Interviewer: What is the starting design, and how does it sit? It is a nanobody against vacuolar protein sorting-associated protein 35, with both chains numbered sequentially.

Target: MYLFFRSQWHLNEASRALDCLKKAGRVAQQCMDGGVQAQLLAELLGRYALLRERGNEALTTNLIDAVIQKIREELANLDQSEEVEQITKHFHNTLQHLKNRMECPDPEGLGYEGLNLA

Nanobody: DVQLVESGGGLVQAGGSLGLSCAASGTTFLNLKSGWYRQAPGKQREMVATSFEGGVTRYADSAKGRFTISRDNAKNTVYLQMNSLKPEDTAVYYCNYALLGPDFLVEDYWGQGTQVTVSS

Here is the predicted structure of the unmutated complex.
Amino acid sequence: MYLFFRSQWHLNEASRALDCLKKAGRVAQQCMDGGVQAQLLAELLGRYALLRERGNEALTTNLIDAVIQKIREELANLDQSEEVEQITKHFHNTLQHLKNRMECPDPEGLGYEGLNLA
Amino acid sequence: DVQLVESGGGLVQAGGSLGLSCAASGTTFLNLKSGWYRQAPGKQREMVATSFEGGVTRYADSAKGRFTISRDNAKNTVYLQMNSLKPEDTAVYYCNYALLGPDFLVEDYWGQGTQVTVSS
């Protein structure tokens, strides 16, 4: 979804749509429940990992580290619930995937060296 | 229109101290992670110190005990206090922000760099 908007940035209509999303996104971030934010960030983490593993060098370990840490902070501040448990499980499964890739790196692919996955 | 401007670099004698700052303008985006990196001639850029929104900090082994990263959210500014400087700290220092935009993408922004030179 976001990649569609970025690929359309050369179009005048796409630029206006992005400006509207940026304004709406700032308001949503200010009002967003921490569980919803953690869920969306966990989905972003998975997408960044996929794109990086497919060769996208712009998805750096620095960005991935920032997303991981934000998810940790959001989850740490939330009361336990069935929804939070599911988000936490998804997040930890993604971290385990990254750990597996660090331990068994693809010699031809981008890796995750330097990440703090504890 | 995000711009990061480093300042505070210069020439200092070994054993001295220097404070760097990095002010961000043109953004209301959430600063998830900020950091200072350095690059000496002929070397790869290396992390020096990073600070996360929640207060966690990390330091390269070469910086531990001598450098302190801090932030002032009211000024949208990140600082690096460098003490007990050594000639091997000579490098161009770059600040970096990882910002969470309203589109829920996290993107890197880099400053132009500020030269730090430590004479023996």

Designer: All structures and outcomes here are computed, and none is measured in an assay. The nanobody lies across a mostly helical surface. Its CDR1 and CDR2 meet the target helix running from N62 to E73, while CDR3 reaches toward the target's Q29, L40 and Y48.

Interviewer: Say we engineer G101→S into CDR3, where the glycine backbone hydrogen-bonds to the target's Q29. Gain, loss, or no real change?

Designer: A predicted gain, so this becomes the parent sequence. Serine only grazes Q29, so the contacts don't explain it. Perhaps replacing a flexible glycine steadies the loop.

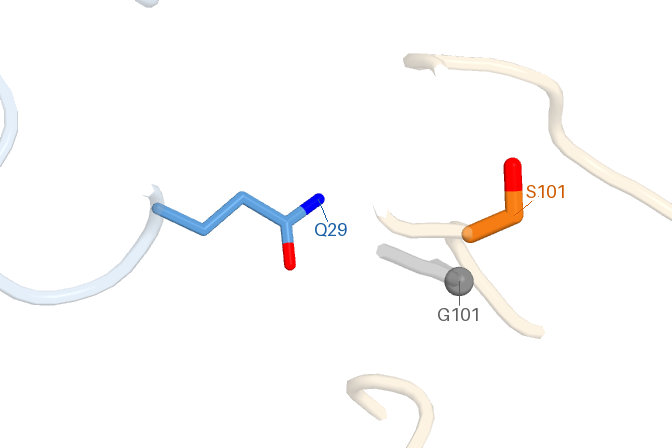
G101→S beside target Q29, with the old side chain gray, the new one orange and target residues blue. These views use one predicted model apiece and draw its polar contacts as dashes; some don't hold up in repeat predictions, and the text doesn't count them.

Interviewer: Binder F52 rests on the target's D65 and Q69, L100 brushes its Q29 and L41, and D108 hydrogen-bonds to its T60 and N62. With F52→Y, L100→P and D108→Y, is the binder stronger or weaker?

Designer: Weaker in the model, and the pose changes. Y52 moves to the target's L50 and R54, Y108 meets its G46, L50 and H97, and P100 has no lasting contact. No single mutation can be blamed.

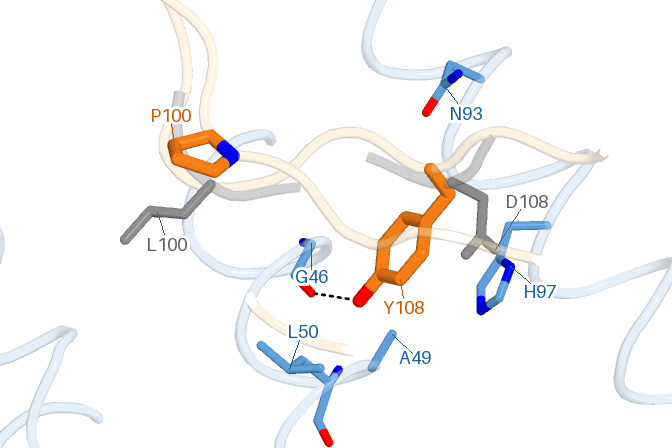
D108→Y and L100→P near target G46, A49, L50, N93 and H97, with the old binder overlaid on the new pose.

Interviewer: What's the binding verdict on L105→Q? This CDR3 leucine lightly touches the target's L44 and Y48.

Designer: Indifferent: no real predicted change, so the parent sequence stays. Glutamine hydrogen-bonds to Y48, which may just offset the hydrophobic contact given up.

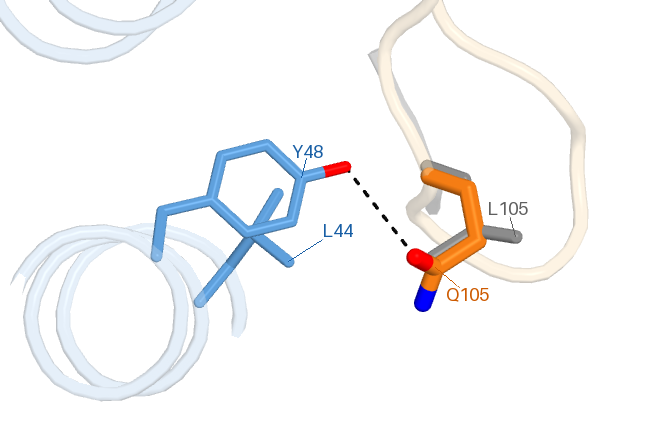
L105→Q beside target L44 and Y48.

Interviewer: In CDR2, R58 forms a salt bridge with the target's D65. What's the verdict on R58→Q?

Designer: Neutral, with predicted binding about the same, and we keep arginine. Glutamine makes no consistent contact. The bridge seems dispensable, perhaps because binder K33 also pairs with D65.

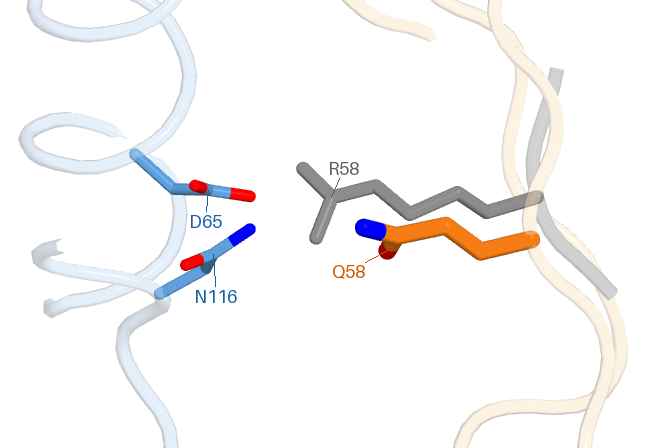
R58→Q with target D65 and N116.

Interviewer: Suppose we introduce L100→S alone, at the CDR3 leucine skimming the target's Q29 and L41. Gain, loss, or little change?

Designer: A large predicted loss. Serine hydrogen-bonds to Q29, and the loop's contacts shift: binder D103, F104 and L105 pick up the target's R26, G25 and K22, respectively, while F104 leaves its L40. Leucine may help hold the loop against the hydrophobic patch.

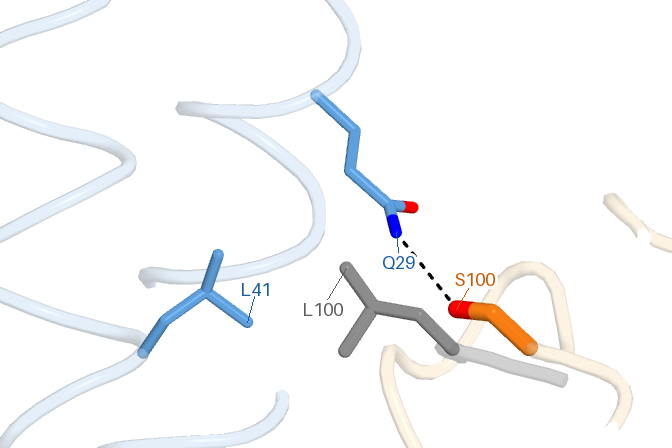
L100→S beside target Q29 and L41.

Interviewer: Binder R58 pairs with the target's D65, A98 grazes its N62, L63 and A66, and P102 lightly meets its K22, G25, R26 and Q29. Would R58→Q, A98→L and P102→D make a stronger or weaker binder?

Designer: Much weaker, by prediction, with no reliable placement on the target. R58→Q is tolerated alone, so suspicion falls on the others or the combination. Losing proline's rigidity could outweigh putting an acid near basic residues.

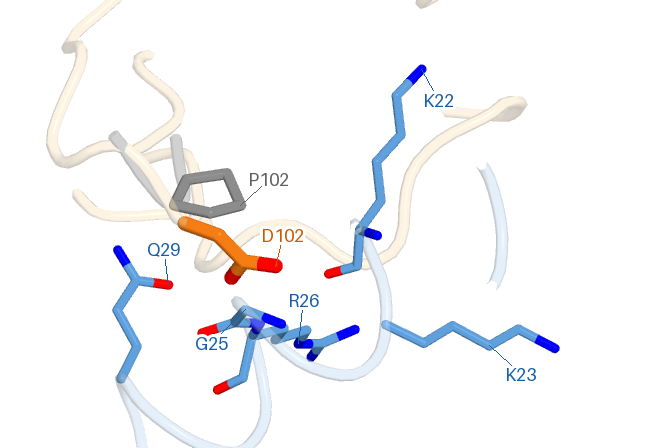
P102→D overlaid on the parent pose, near target K22, K23, G25, R26 and Q29.

Interviewer: What about K33→L, R58→S and V106→I? Binder K33 and R58 both pair with the target's D65, and K33 also meets its N62 and A66. Binder V106 touches the target's V67 and makes a backbone hydrogen bond to its Y48.

Designer: Unfavorable: far weaker predicted binding, and the pose is uncertain. Both positive partners of D65 disappear, a plausible cause, though this step cannot separate the mutations.

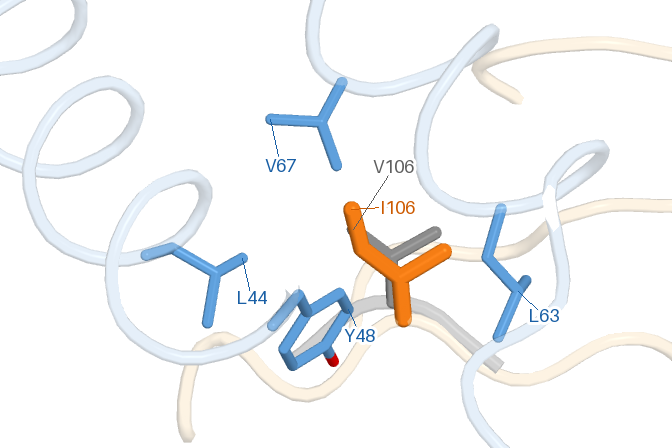
V106→I overlaid on the parent pose, among target L44, Y48, L63 and V67.

Interviewer: And the verdict on V106→T alone, at that CDR3 contact with the target's Y48 and V67?

Designer: Unfavorable, with weaker modelled binding. Threonine keeps the backbone bond, adds a hydrogen bond to Y48 and touches the target's L63 in place of V67. It is shaped like valine, so the cost probably comes from putting a hydroxyl in hydrophobic surroundings.

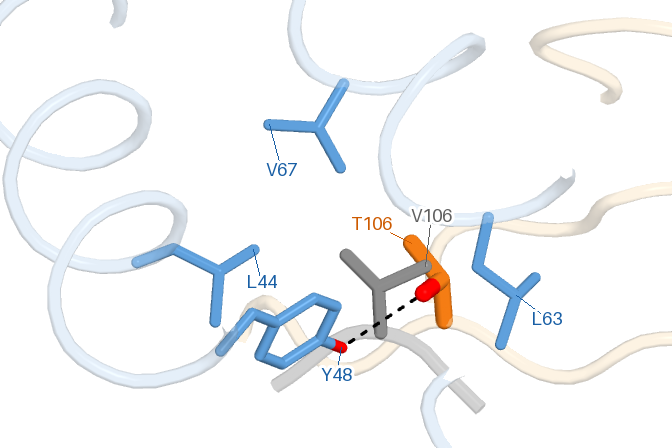
V106→T among target L44, Y48, L63 and V67.

Interviewer: Say we combine F52→Y, A98→L and S101→G. Binder F52 lies against the target's D65 and Q69, A98 skims its N62, L63 and A66, and S101 brushes its Q29. Gain, loss, or no real change?

Designer: No real change is predicted, so the parent sequence stands. Y52 hydrogen-bonds to D65, L98 sits more fully against alanine's neighbors, and G101 still grazes Q29. Meanwhile, binder R58 loses its salt bridge and D108 its bond to the target's T60. Gains and losses may cancel.

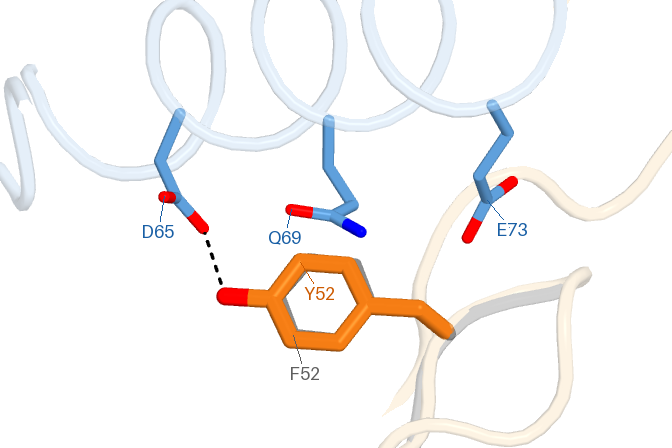
F52→Y near target D65, Q69 and E73, with the old binder overlaid on the new pose.

Interviewer: Is K33→L alone stronger or weaker? This CDR1 lysine hydrogen-bonds to the target's N62, pairs with its D65 and leans on its A66.

Designer: Far weaker in the prediction, with no dependable pose. Leucine can make neither the hydrogen bond nor the salt bridge, which likely explains it. This mutation could also account for the earlier loss with R58→S and V106→I.

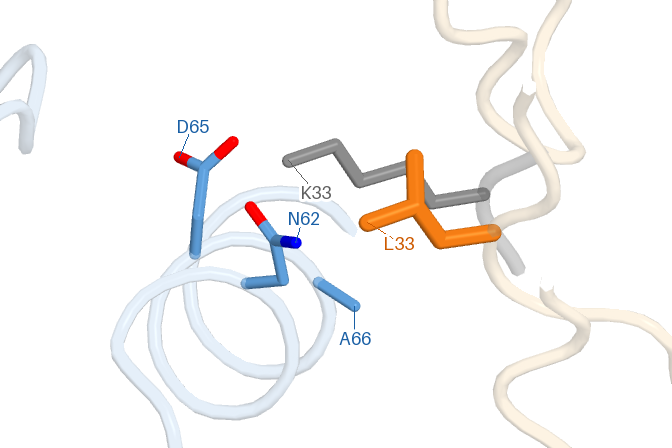
K33→L beside target N62, D65 and A66.

Interviewer: What's the binding verdict on F52→Y by itself, where the CDR2 ring meets the target's D65 and Q69?

Designer: Indifferent: predicted binding is comparable, and the parent sequence is unchanged. Tyrosine keeps those contacts and hydrogen-bonds to D65, while binder R58 loses its bridge there. D65 seems to trade one partner for another.

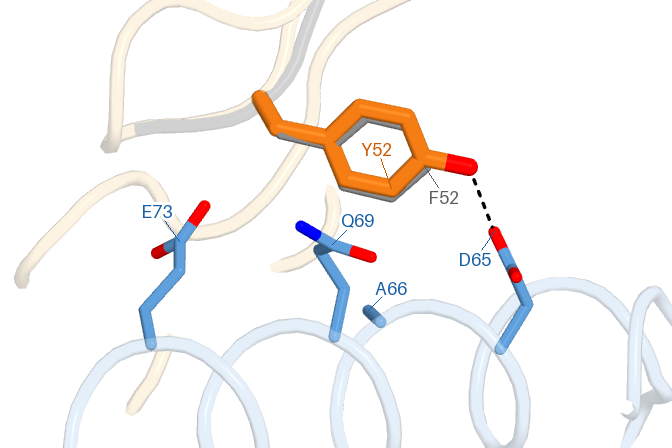
F52→Y beside target D65, A66, Q69 and E73.

Interviewer: Binder L32 rests on the target's A66 and K70. A98 brushes the target's N62, L63 and A66, and L105 its L44 and Y48. What's the verdict on L32→I, A98→S and L105→Q?

Designer: Strongly unfavorable for predicted binding, and no clear pose emerges. L105→Q is neutral alone. Isoleucine's branching or serine's polarity may fit poorly against the helix, but neither is isolated.

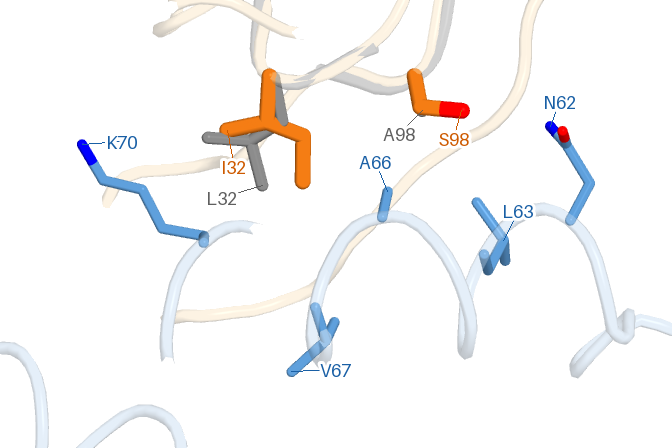
L32→I and A98→S overlaid on the parent pose, near target N62, L63, A66, V67 and K70.

Interviewer: Say we make D108→S in CDR3. The aspartate hydrogen-bonds to the target's T60 and N62 and touches its L63. Gain, loss, or neither?

Designer: A large computed loss, leaving the placement uncertain. Serine is shorter and uncharged, and probably cannot replace the carboxylate there. The variant carrying tyrosine at this position also fares poorly.

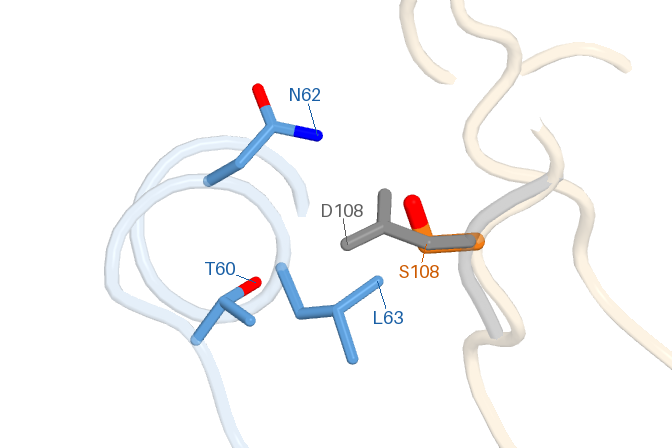
D108→S overlaid on the parent pose, beside target T60, N62 and L63.

Interviewer: With L32→G, at the CDR1 leucine lying on the target's A66 and K70, is the binder stronger or weaker?

Designer: It is predicted to be much weaker, with no trustworthy pose. Glycine likely removes hydrophobic cover from the helix and loosens the loop beside binder K33.

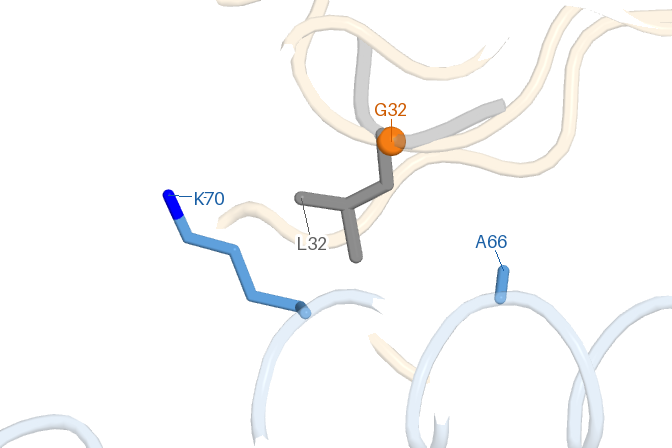
L32→G overlaid on the parent pose, beside target A66 and K70.

Interviewer: What's the verdict on R58→Q, L105→F and E107→K? Binder R58 pairs with the target's D65, L105 skims its L44 and Y48, and E107 grazes its L63.

Designer: Unfavorable: far weaker expected binding, and the model cannot settle on a pose. Since R58→Q is neutral alone, the bulky ring or the charge reversal may be responsible, but such light contacts don't tell us which.

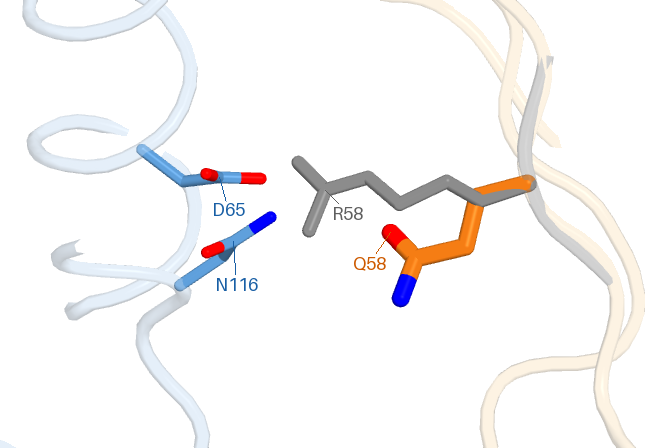
R58→Q overlaid on the parent pose, with target D65 and N116.

Interviewer: And F52→Y, A98→L and L105→Q together? Binder F52 sits on the target's D65 and Q69, A98 brushes its N62, L63 and A66, and L105 its L44 and Y48.

Designer: Favorable: predicted binding improves, and this becomes the parent sequence. Y52 hydrogen-bonds to D65, L98 nestles against N62 and A66, and Q105 hydrogen-bonds to Y48. Binder V106 shifts from the target's V67 toward its Y48 and L63, and D108 gives up its bond to target T60. F52→Y and L105→Q are each neutral alone, so leucine's fuller fit may help, but it is never isolated and the credit belongs to the combination.

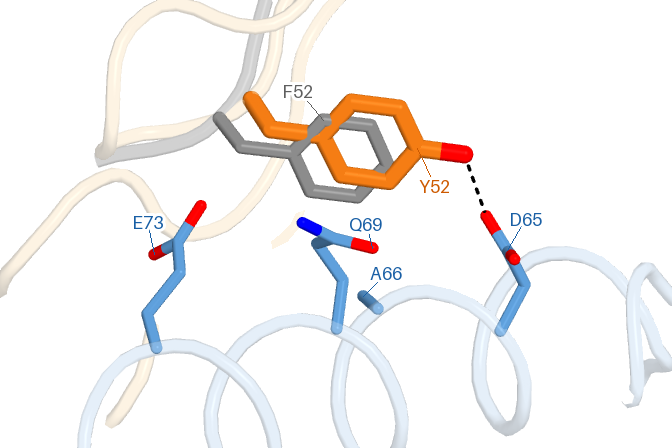
F52→Y with target D65, A66, Q69 and E73.

Interviewer: Suppose we put G54→D into CDR2, where the glycine backbone hydrogen-bonds to the target's E73. Gain, loss, or no real change?

Designer: A large predicted loss, with no reliable pose, so glycine stays. Aspartate probably repels E73, which already has binder E53 nearby, and it may also strain the turn.

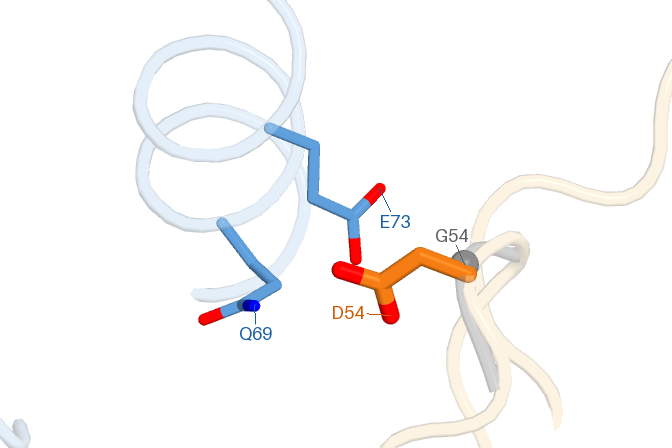
G54→D overlaid on the parent pose, beside target Q69 and E73.

Interviewer: Which design comes out best overall?

Designer: The one carrying F52→Y, A98→L, G101→S and L105→Q. Its predicted binding is far better than the starting design's, and its interface is modelled with confidence.

Final sequence: DVQLVESGGGLVQAGGSLGLSCAASGTTFLNLKSGWYRQAPGKQREMVATSYEGGVTRYADSAKGRFTISRDNAKNTVYLQMNSLKPEDTAVYYCNYLLLSPDFQVEDYWGQGTQVTVSS

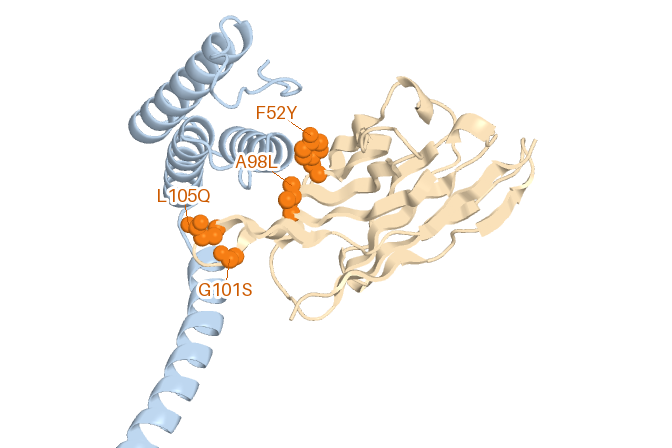
The whole final complex, with the target pale blue, the binder pale orange and side chains that differ from the start as orange spheres.

Interviewer: So what does this target want from a binder?

Designer: Along the target helix from N62 to E73, the predictions favor binder L32 covering A66 and K70, and K33 engaging N62 and D65. They favor glycine at binder position 54, where an acid would face the target's E73. Binder D108 is worth keeping too, although its contacts fade in the final model. Binder R58 appears less important.

In CDR3, they favor hydrophobic side chains at 100 and 106, near the target's L41 and L63, with binder F104 lying on the patch around target M32 and L40. Serine is preferred at binder position 101, and Y52, L98 and Q105 are favored as a set. They disfavor stripping away L32 or K33, and trading L100 or V106 for a small polar residue, even when that adds a hydrogen bond.